Interviewer: A phenylalanine stands out at this site, an aromatic ring on a helix of mycothiol acetyltransferase from Xanthomonadales. We have that enzyme, or possibly one domain of it, and a 93-residue minibinder.

The target sequence is MSVKVRIADLNDLDPVAVLFDEYRQFYAQKADAALARSFMKSRLAEGSSLVLVTETPEGEIVAFTQLYPLFDSVGAVPSFILYDLFVAKQARRQGVAKALMIEAVNEARRRGAGRLELQTARDNVAAQALYEGLGWLRDNDFFVYAIHP

The binder starts as SLFDRLSPKNQQAIMQLAEKVREYRPKRRRLRESAAESKDGDDPAVEEARDELLDLAEDIAFDAQDIKADAIKQGDEDLKELVRRLLRGMMEQ

Computed backbone of the complex, before any changes:
Amino acid sequence: MSVKVRIADLNDLDPVAVLFDEYRQFYAQKADAALARSFMKSRLAEGSSLVLVTETPEGEIVAFTQLYPLFDSVGAVPSFILYDLFVAKQARRQGVAKALMIEAVNEARRRGAGRLELQTARDNVAAQALYEGLGWLRDNDFFVYAIHP
Amino acid sequence: SLFDRLSPKNQQAIMQLAEKVREYRPKRRRLRESAAESKDGDDPAVEEARDELLDLAEDIAFDAQDIKADAIKQGDEDLKELVRRLLRGMMEQ
């Protein structure tokens, strides 16, 4: 399948929102198309995230990834966290996730980021194999602490 | 047996995941062996094998996450544990 990876904008809202609703269900949330659309509309309209999509030659959006901007304070440079990655079932096993992640790294570089990071579950061996095979390195130097306000 | 307590639908999902893990292991071994034998870091056959393995890892990751989501919604700890065991098997010889 010949596909194109590109930056999404508000014209992509409807197909991206459908994929985001599926993504949320992928993580055991109830289907909620209105919430998914409202959330993604805010992200795209505000520019508060960087969204990349995969488009087929027929114009179908079949995958997306969402990066949230951060900063590396010590390095005084931008950074990103790759927070969401989803490939529609019909587009799987065709190199789509690889292409999305490679372009996410390229776009982060174009924006001057010194680091692109992600988190994955300790027992998600398949995702770990994918990321490591793409050249991502596991960081063993830091704990992630969380608190609920 | 954790498998025997699953619904028929969940048994089928686990069997399909297991089949993909069984496909993954020999392809991972072949890639490791081929990469060790290659004198050129850009061997097209090694690159094709690597891309195939990455595609399969992607497919397994998404299938496993679908099953985990169902397990959470159902409160099925046996299903979650079986998925965890299968994924650990991806790196076995």

How does the binder meet that ring?

Designer: The ring is F26, and the binder's second helix lies against it. That helix also passes the target's R92 and R93 loop, A97, K98 and L130, while the third helix reaches D123 to A129. Every structure and outcome here is a computed prediction, with no binding measurements behind it. Each trial is compared with the parent sequence, meaning the best design so far.

Interviewer: What happens in the first trial, I to W at position 72?

Designer: By the model, the design is about as likely to bind as before, so the parent sequence stays. I72, on the second helix, rests against the target's A28, and tryptophan does the same. The larger ring finds no new partner.

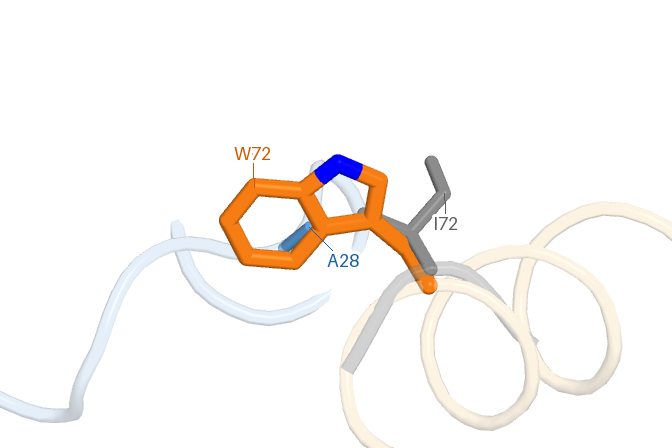
I to W at position 72 beside A28, with the old side chain in gray, the new one in orange and target residues in blue. These views use one predicted model apiece and draw its polar contacts as dashes; some don't hold up in repeat predictions, and the text doesn't count them.

Interviewer: And L to A at position 54?

Designer: That design is far less likely to bind, by the model, and the mutation is dropped. L54, on the second helix, lies against the target's L130 and G133. Alanine touches K98, G133 and L134 but loses L130, and the whole binder shifts. Its first helix makes new contacts with the target's A129 and E132, while the salt bridge from its E23 to the target's R93 breaks. Leucine probably fills the space over a glycine, which has no side chain, and so helps seat the helix.

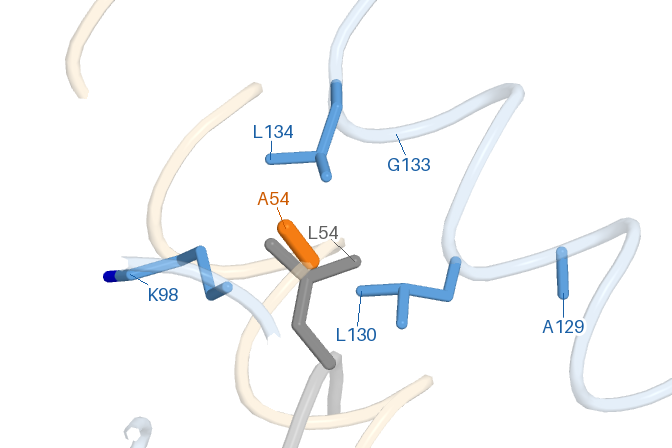
L to A at position 54, with the target's K98, L130, G133 and L134.

Interviewer: What about its neighbour, D to N at position 55?

Designer: The predicted chance of binding hardly moves, and we keep aspartate. D55 touches the target's R93 and Q94 and hydrogen bonds to the backbone of G95. Asparagine, similar in shape but neutral, loses Q94 and keeps the rest, which suggests the charge is dispensable here.

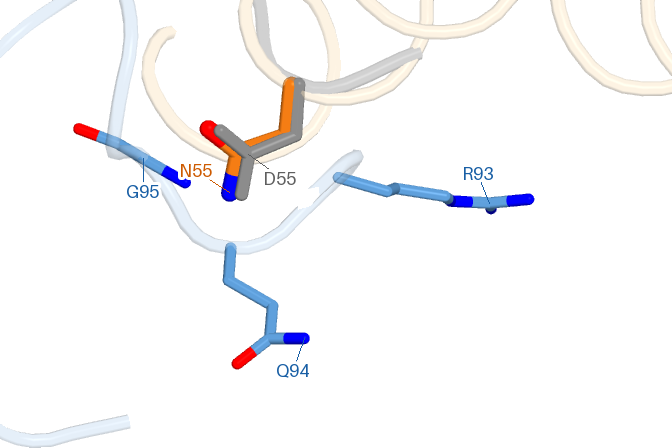
D to N at position 55, with the target's R93, Q94 and G95.

Interviewer: Further along that helix, how does E to F at position 58 fare?

Designer: The model makes it less likely to bind, so glutamate stays. E58 sits against the target's A97. Phenylalanine keeps that contact and reaches the hydrophobic L85, M101 and L130, which looks attractive. But the binder's A61 loses the target's A127, and its M90 loses V125. The ring may be accommodated at the expense of the fit elsewhere.

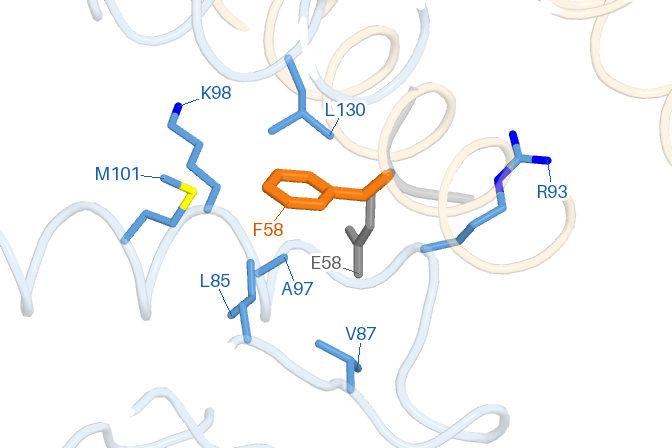
E to F at position 58, with target residues including L85, A97, M101 and L130.

Interviewer: What comes of Q to G at position 65?

Designer: This design is more likely to bind, by the model, and becomes the parent sequence. Q65, on the second helix, lies against the target's F26 and Y27 and hydrogen bonds to the F26 backbone. Glycine only grazes F26. Lost contacts don't explain a gain, especially as glycine usually destabilizes helices. One possibility is that glutamine crowds the aromatic pair.

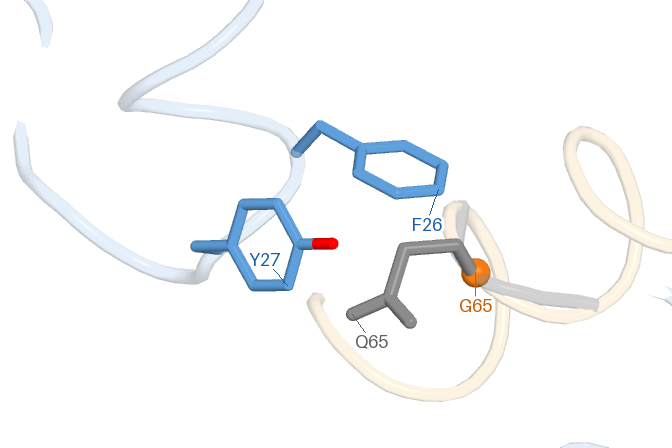
Q to G at position 65, with the target's F26 and Y27.

Interviewer: One helical turn on, what does A to S at position 69 do?

Designer: It leaves binding about as likely in the model, and isn't adopted. A69 touches the target's F26 and A28. Serine still touches F26, and its hydroxyl allows hydrogen bonds to the backbone of Q25, F26 and A28. Those bonds may only repay the cost of taking polar groups away from water.

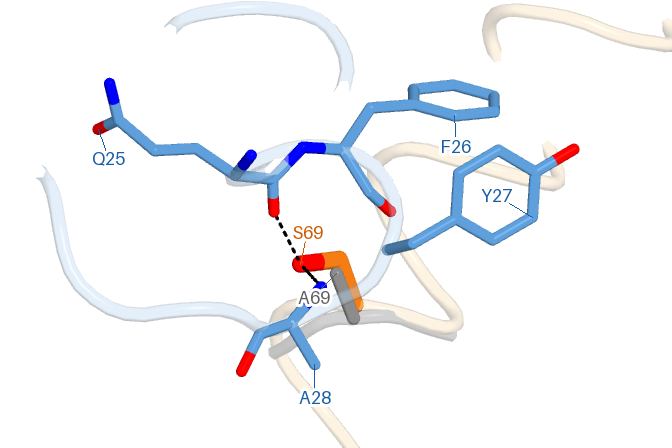
A to S at position 69, with the target's Q25, F26, Y27 and A28.

Interviewer: And A to R at position 57?

Designer: Binding becomes less likely, by the model, so alanine remains. A57, on the second helix, sits against the target's L130. Arginine keeps that and adds A129, including a backbone hydrogen bond. Yet the binder's L56, A69 and M90 lose the target's R93, A28 and V125 respectively. Such scattered losses suggest that the long side chain disturbs how the two surfaces meet.

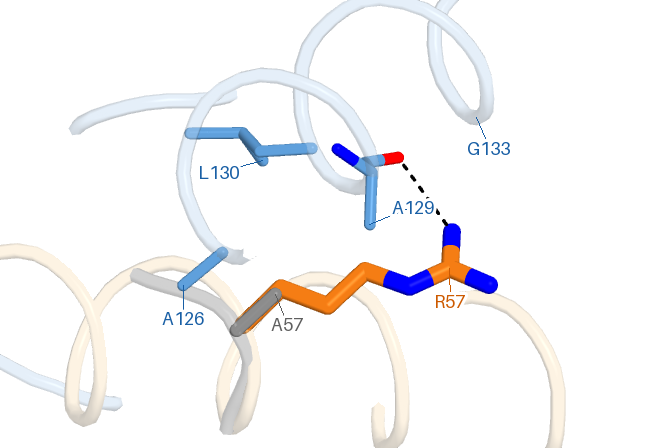
A to R at position 57, with the target's A126, A129, L130 and G133.

Interviewer: On the first helix, what about K to A at position 27?

Designer: The mutant is less likely to bind, by the model, and is set aside. K27 lies near the target's R93, positive beside positive, so removing it might seem helpful. Alanine has no steady target contact, and the binder's L56 also loses R93. The contacts offer no clear reason for the decline.

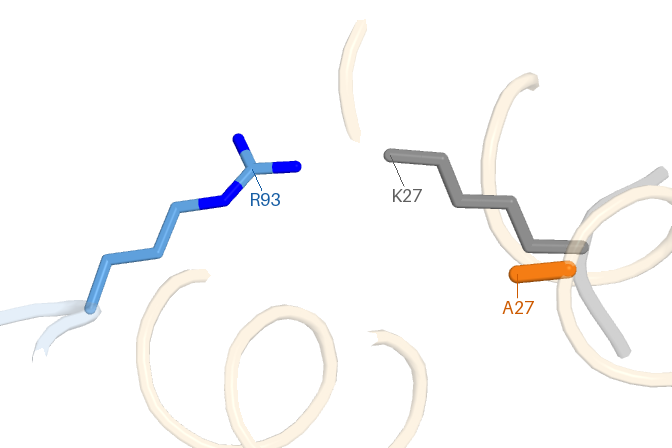
K to A at position 27, with the target's R93.

Interviewer: On the third helix, how does L to Q at position 87 turn out?

Designer: By the model it is more likely to bind, and it joins G65 in the parent sequence. Leucine touches only the target's V125. Glutamine keeps that contact, adds a hydrogen bond to N124, and bonds to the backbone of V125 and A126. This is where a target loop turns into a helix, leaving backbone groups exposed. An amide can satisfy them as leucine cannot, which plausibly explains the gain.

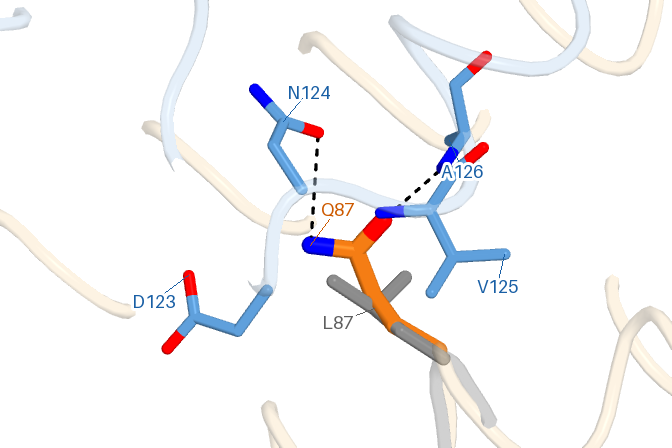
L to Q at position 87, with the target's D123, N124, V125 and A126.

Interviewer: What follows from D to A at position 66?

Designer: The model finds it neither more nor less likely to bind, and the parent sequence stands. D66, on the second helix, touches the target's F26 and forms a salt bridge with R92. Alanine loses the bridge and just brushes the ring. Meanwhile the binder's E58 gains hydrogen bonds to the backbone of the target's R93 and A97, and its K68 pairs with D123, perhaps compensating.

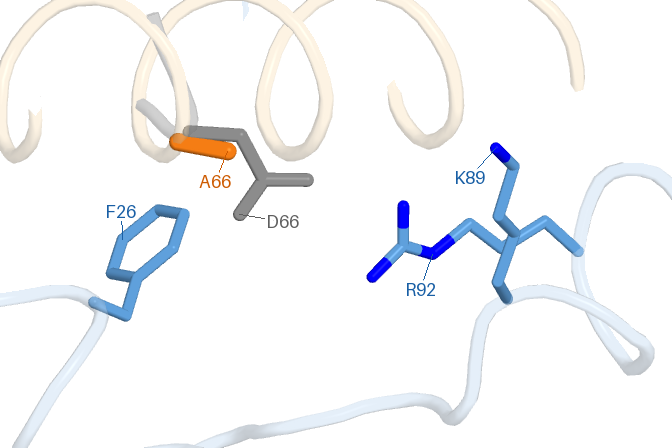
D to A at position 66, with the target's F26, K89 and R92.

Interviewer: And E to D at position 58?

Designer: Less likely to bind, by the model, so it isn't carried forward. Aspartate has the same charge but is one carbon shorter. It touches the target's L130 instead of A97, and the binder's A57 loses L130. Charge alone is evidently insufficient, and reach probably matters.

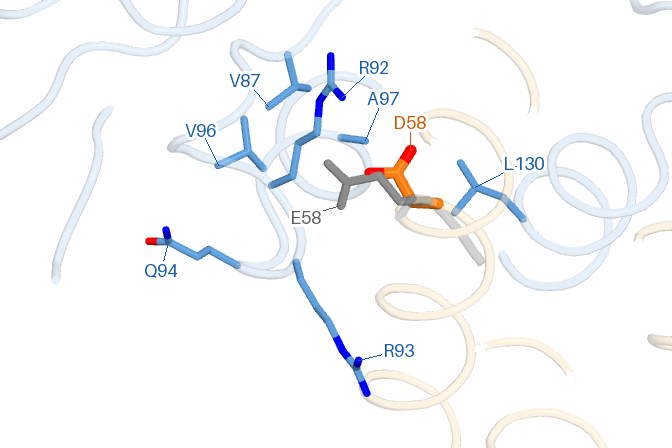
E to D at position 58, with target residues including V96, A97 and L130.

Interviewer: What about two mutations together, K to L at position 20 and A to S at position 69?

Designer: The pair is more likely to bind, by the model, and both enter the parent sequence. On the first helix, K20 has no steady target contact, and leucine only grazes the target's R93. S69 gives up alanine's contact with A28 and hydrogen bonds to the backbone of Q25 and F26.

Elsewhere, the binder's E23, K27 and D55 lose their contacts with R93. D55 forms a salt bridge with the target's K98, L54 also touches K98, and E58 meets G95. Serine alone made no difference earlier, but in a different parent sequence, and leucine has no trial of its own, so neither can take the credit.

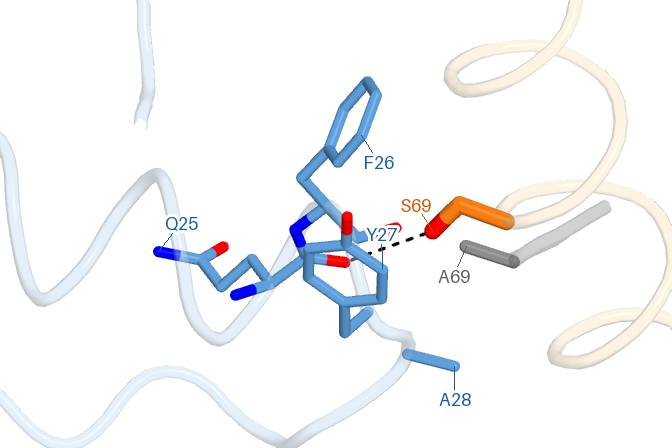
A to S at position 69, with the target's Q25, F26, Y27 and A28.

Interviewer: What does K to H at position 73 do?

Designer: The design is about equally likely to bind in the model, and lysine stays. K73, on the second helix, touches the target's A28 and hydrogen bonds to the Q25 backbone. Histidine keeps only A28, and the bridge from the binder's K68 to the target's D123 also goes. Neither lost interaction seems essential.

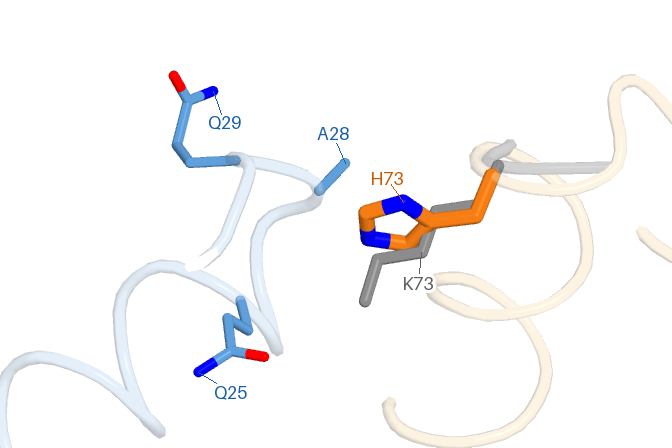
K to H at position 73, with the target's Q25, A28 and Q29.

Interviewer: And R to E at position 22?

Designer: There is no appreciable change in the predicted likelihood of binding, so we keep arginine. Neither residue at this first-helix position contacts the target steadily. The binder's D51 loses its bridge to the target's K98, apparently at little cost.

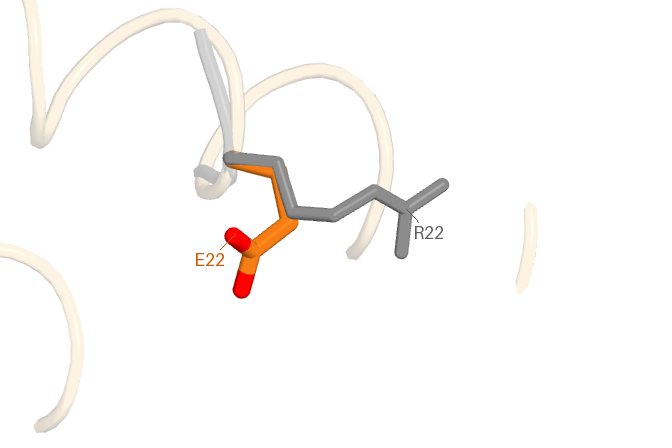
R to E at position 22, with no target residue close enough to be drawn.

Interviewer: How does D to N at position 55 fare in this parent sequence?

Designer: Again it is about as likely to bind, by the model, and isn't kept. D55 now forms a salt bridge with the target's K98, and asparagine replaces that with a hydrogen bond. In both settings, a neutral polar group seems to serve about as well.

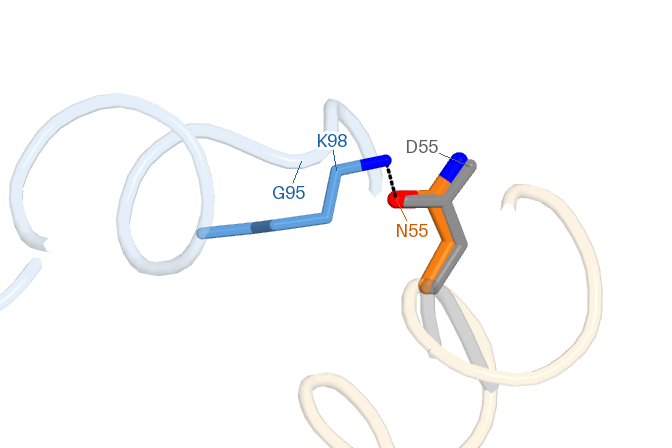
D to N at position 55, with the target's G95 and K98.

Interviewer: What about E to Y at position 58?

Designer: The model rates it far less likely to bind, and glutamate is retained. By now E58 lies against the target's G95 and A97 and hydrogen bonds to the backbone of V96, A97 and K98. These residues begin a helix, whose free backbone NH groups suit a carboxylate. Tyrosine touches A97 and L130 but loses those bonds, and the binder's F62 loses A97. Together with phenylalanine and aspartate, this suggests the position needs both glutamate's acidic tip and its length.

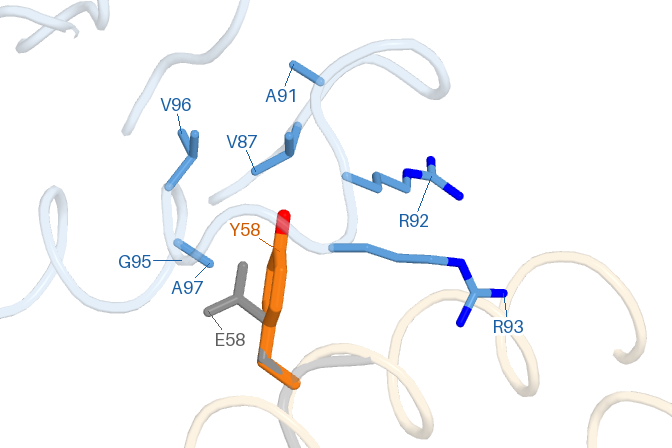
E to Y at position 58, with target residues including G95, V96 and A97.

Interviewer: Which design comes out best overall?

Designer: The one carrying L20, G65, S69 and Q87. By the model it is far more likely to bind than the starting design, and its predicted interface is confident.

Its sequence is SLFDRLSPKNQQAIMQLAELVREYRPKRRRLRESAAESKDGDDPAVEEARDELLDLAEDIAFDAGDIKSDAIKQGDEDLKELVRRLQRGMMEQ

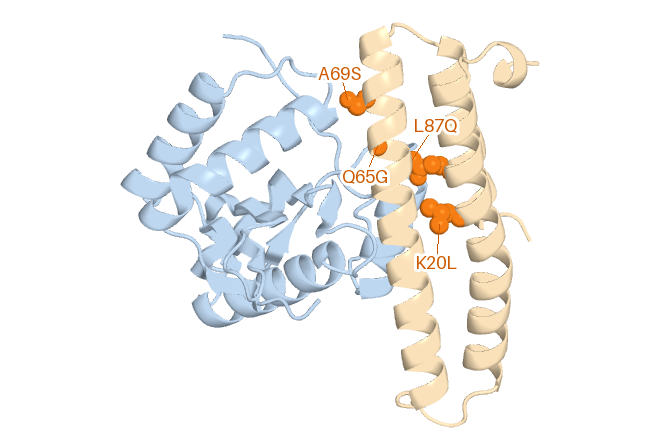
The whole final complex, with the target in pale blue, the binder in pale orange and side chains that differ from the start as orange spheres.

Interviewer: So what does this target want from a binder?

Designer: The predictions favor a helix with leucine at 54 against the target's L130 and G133, a small residue at 57, and glutamate at 58 meeting the backbone from V96 to K98. The binder's F62 lies against F26 and V87 throughout, though no mutation tests it. Near the target's F26, glycine is preferred to glutamine at 65, and serine fits at 69. On the third helix, glutamine at 87 suits the target's N124 to A126.

Binder positions 22, 55, 66, 72 and 73 tolerate the substitutions tried, even where a salt bridge is lost. The predictions argue against alanine at 54 or 27, arginine at 57, and an aromatic ring or shorter acid at 58.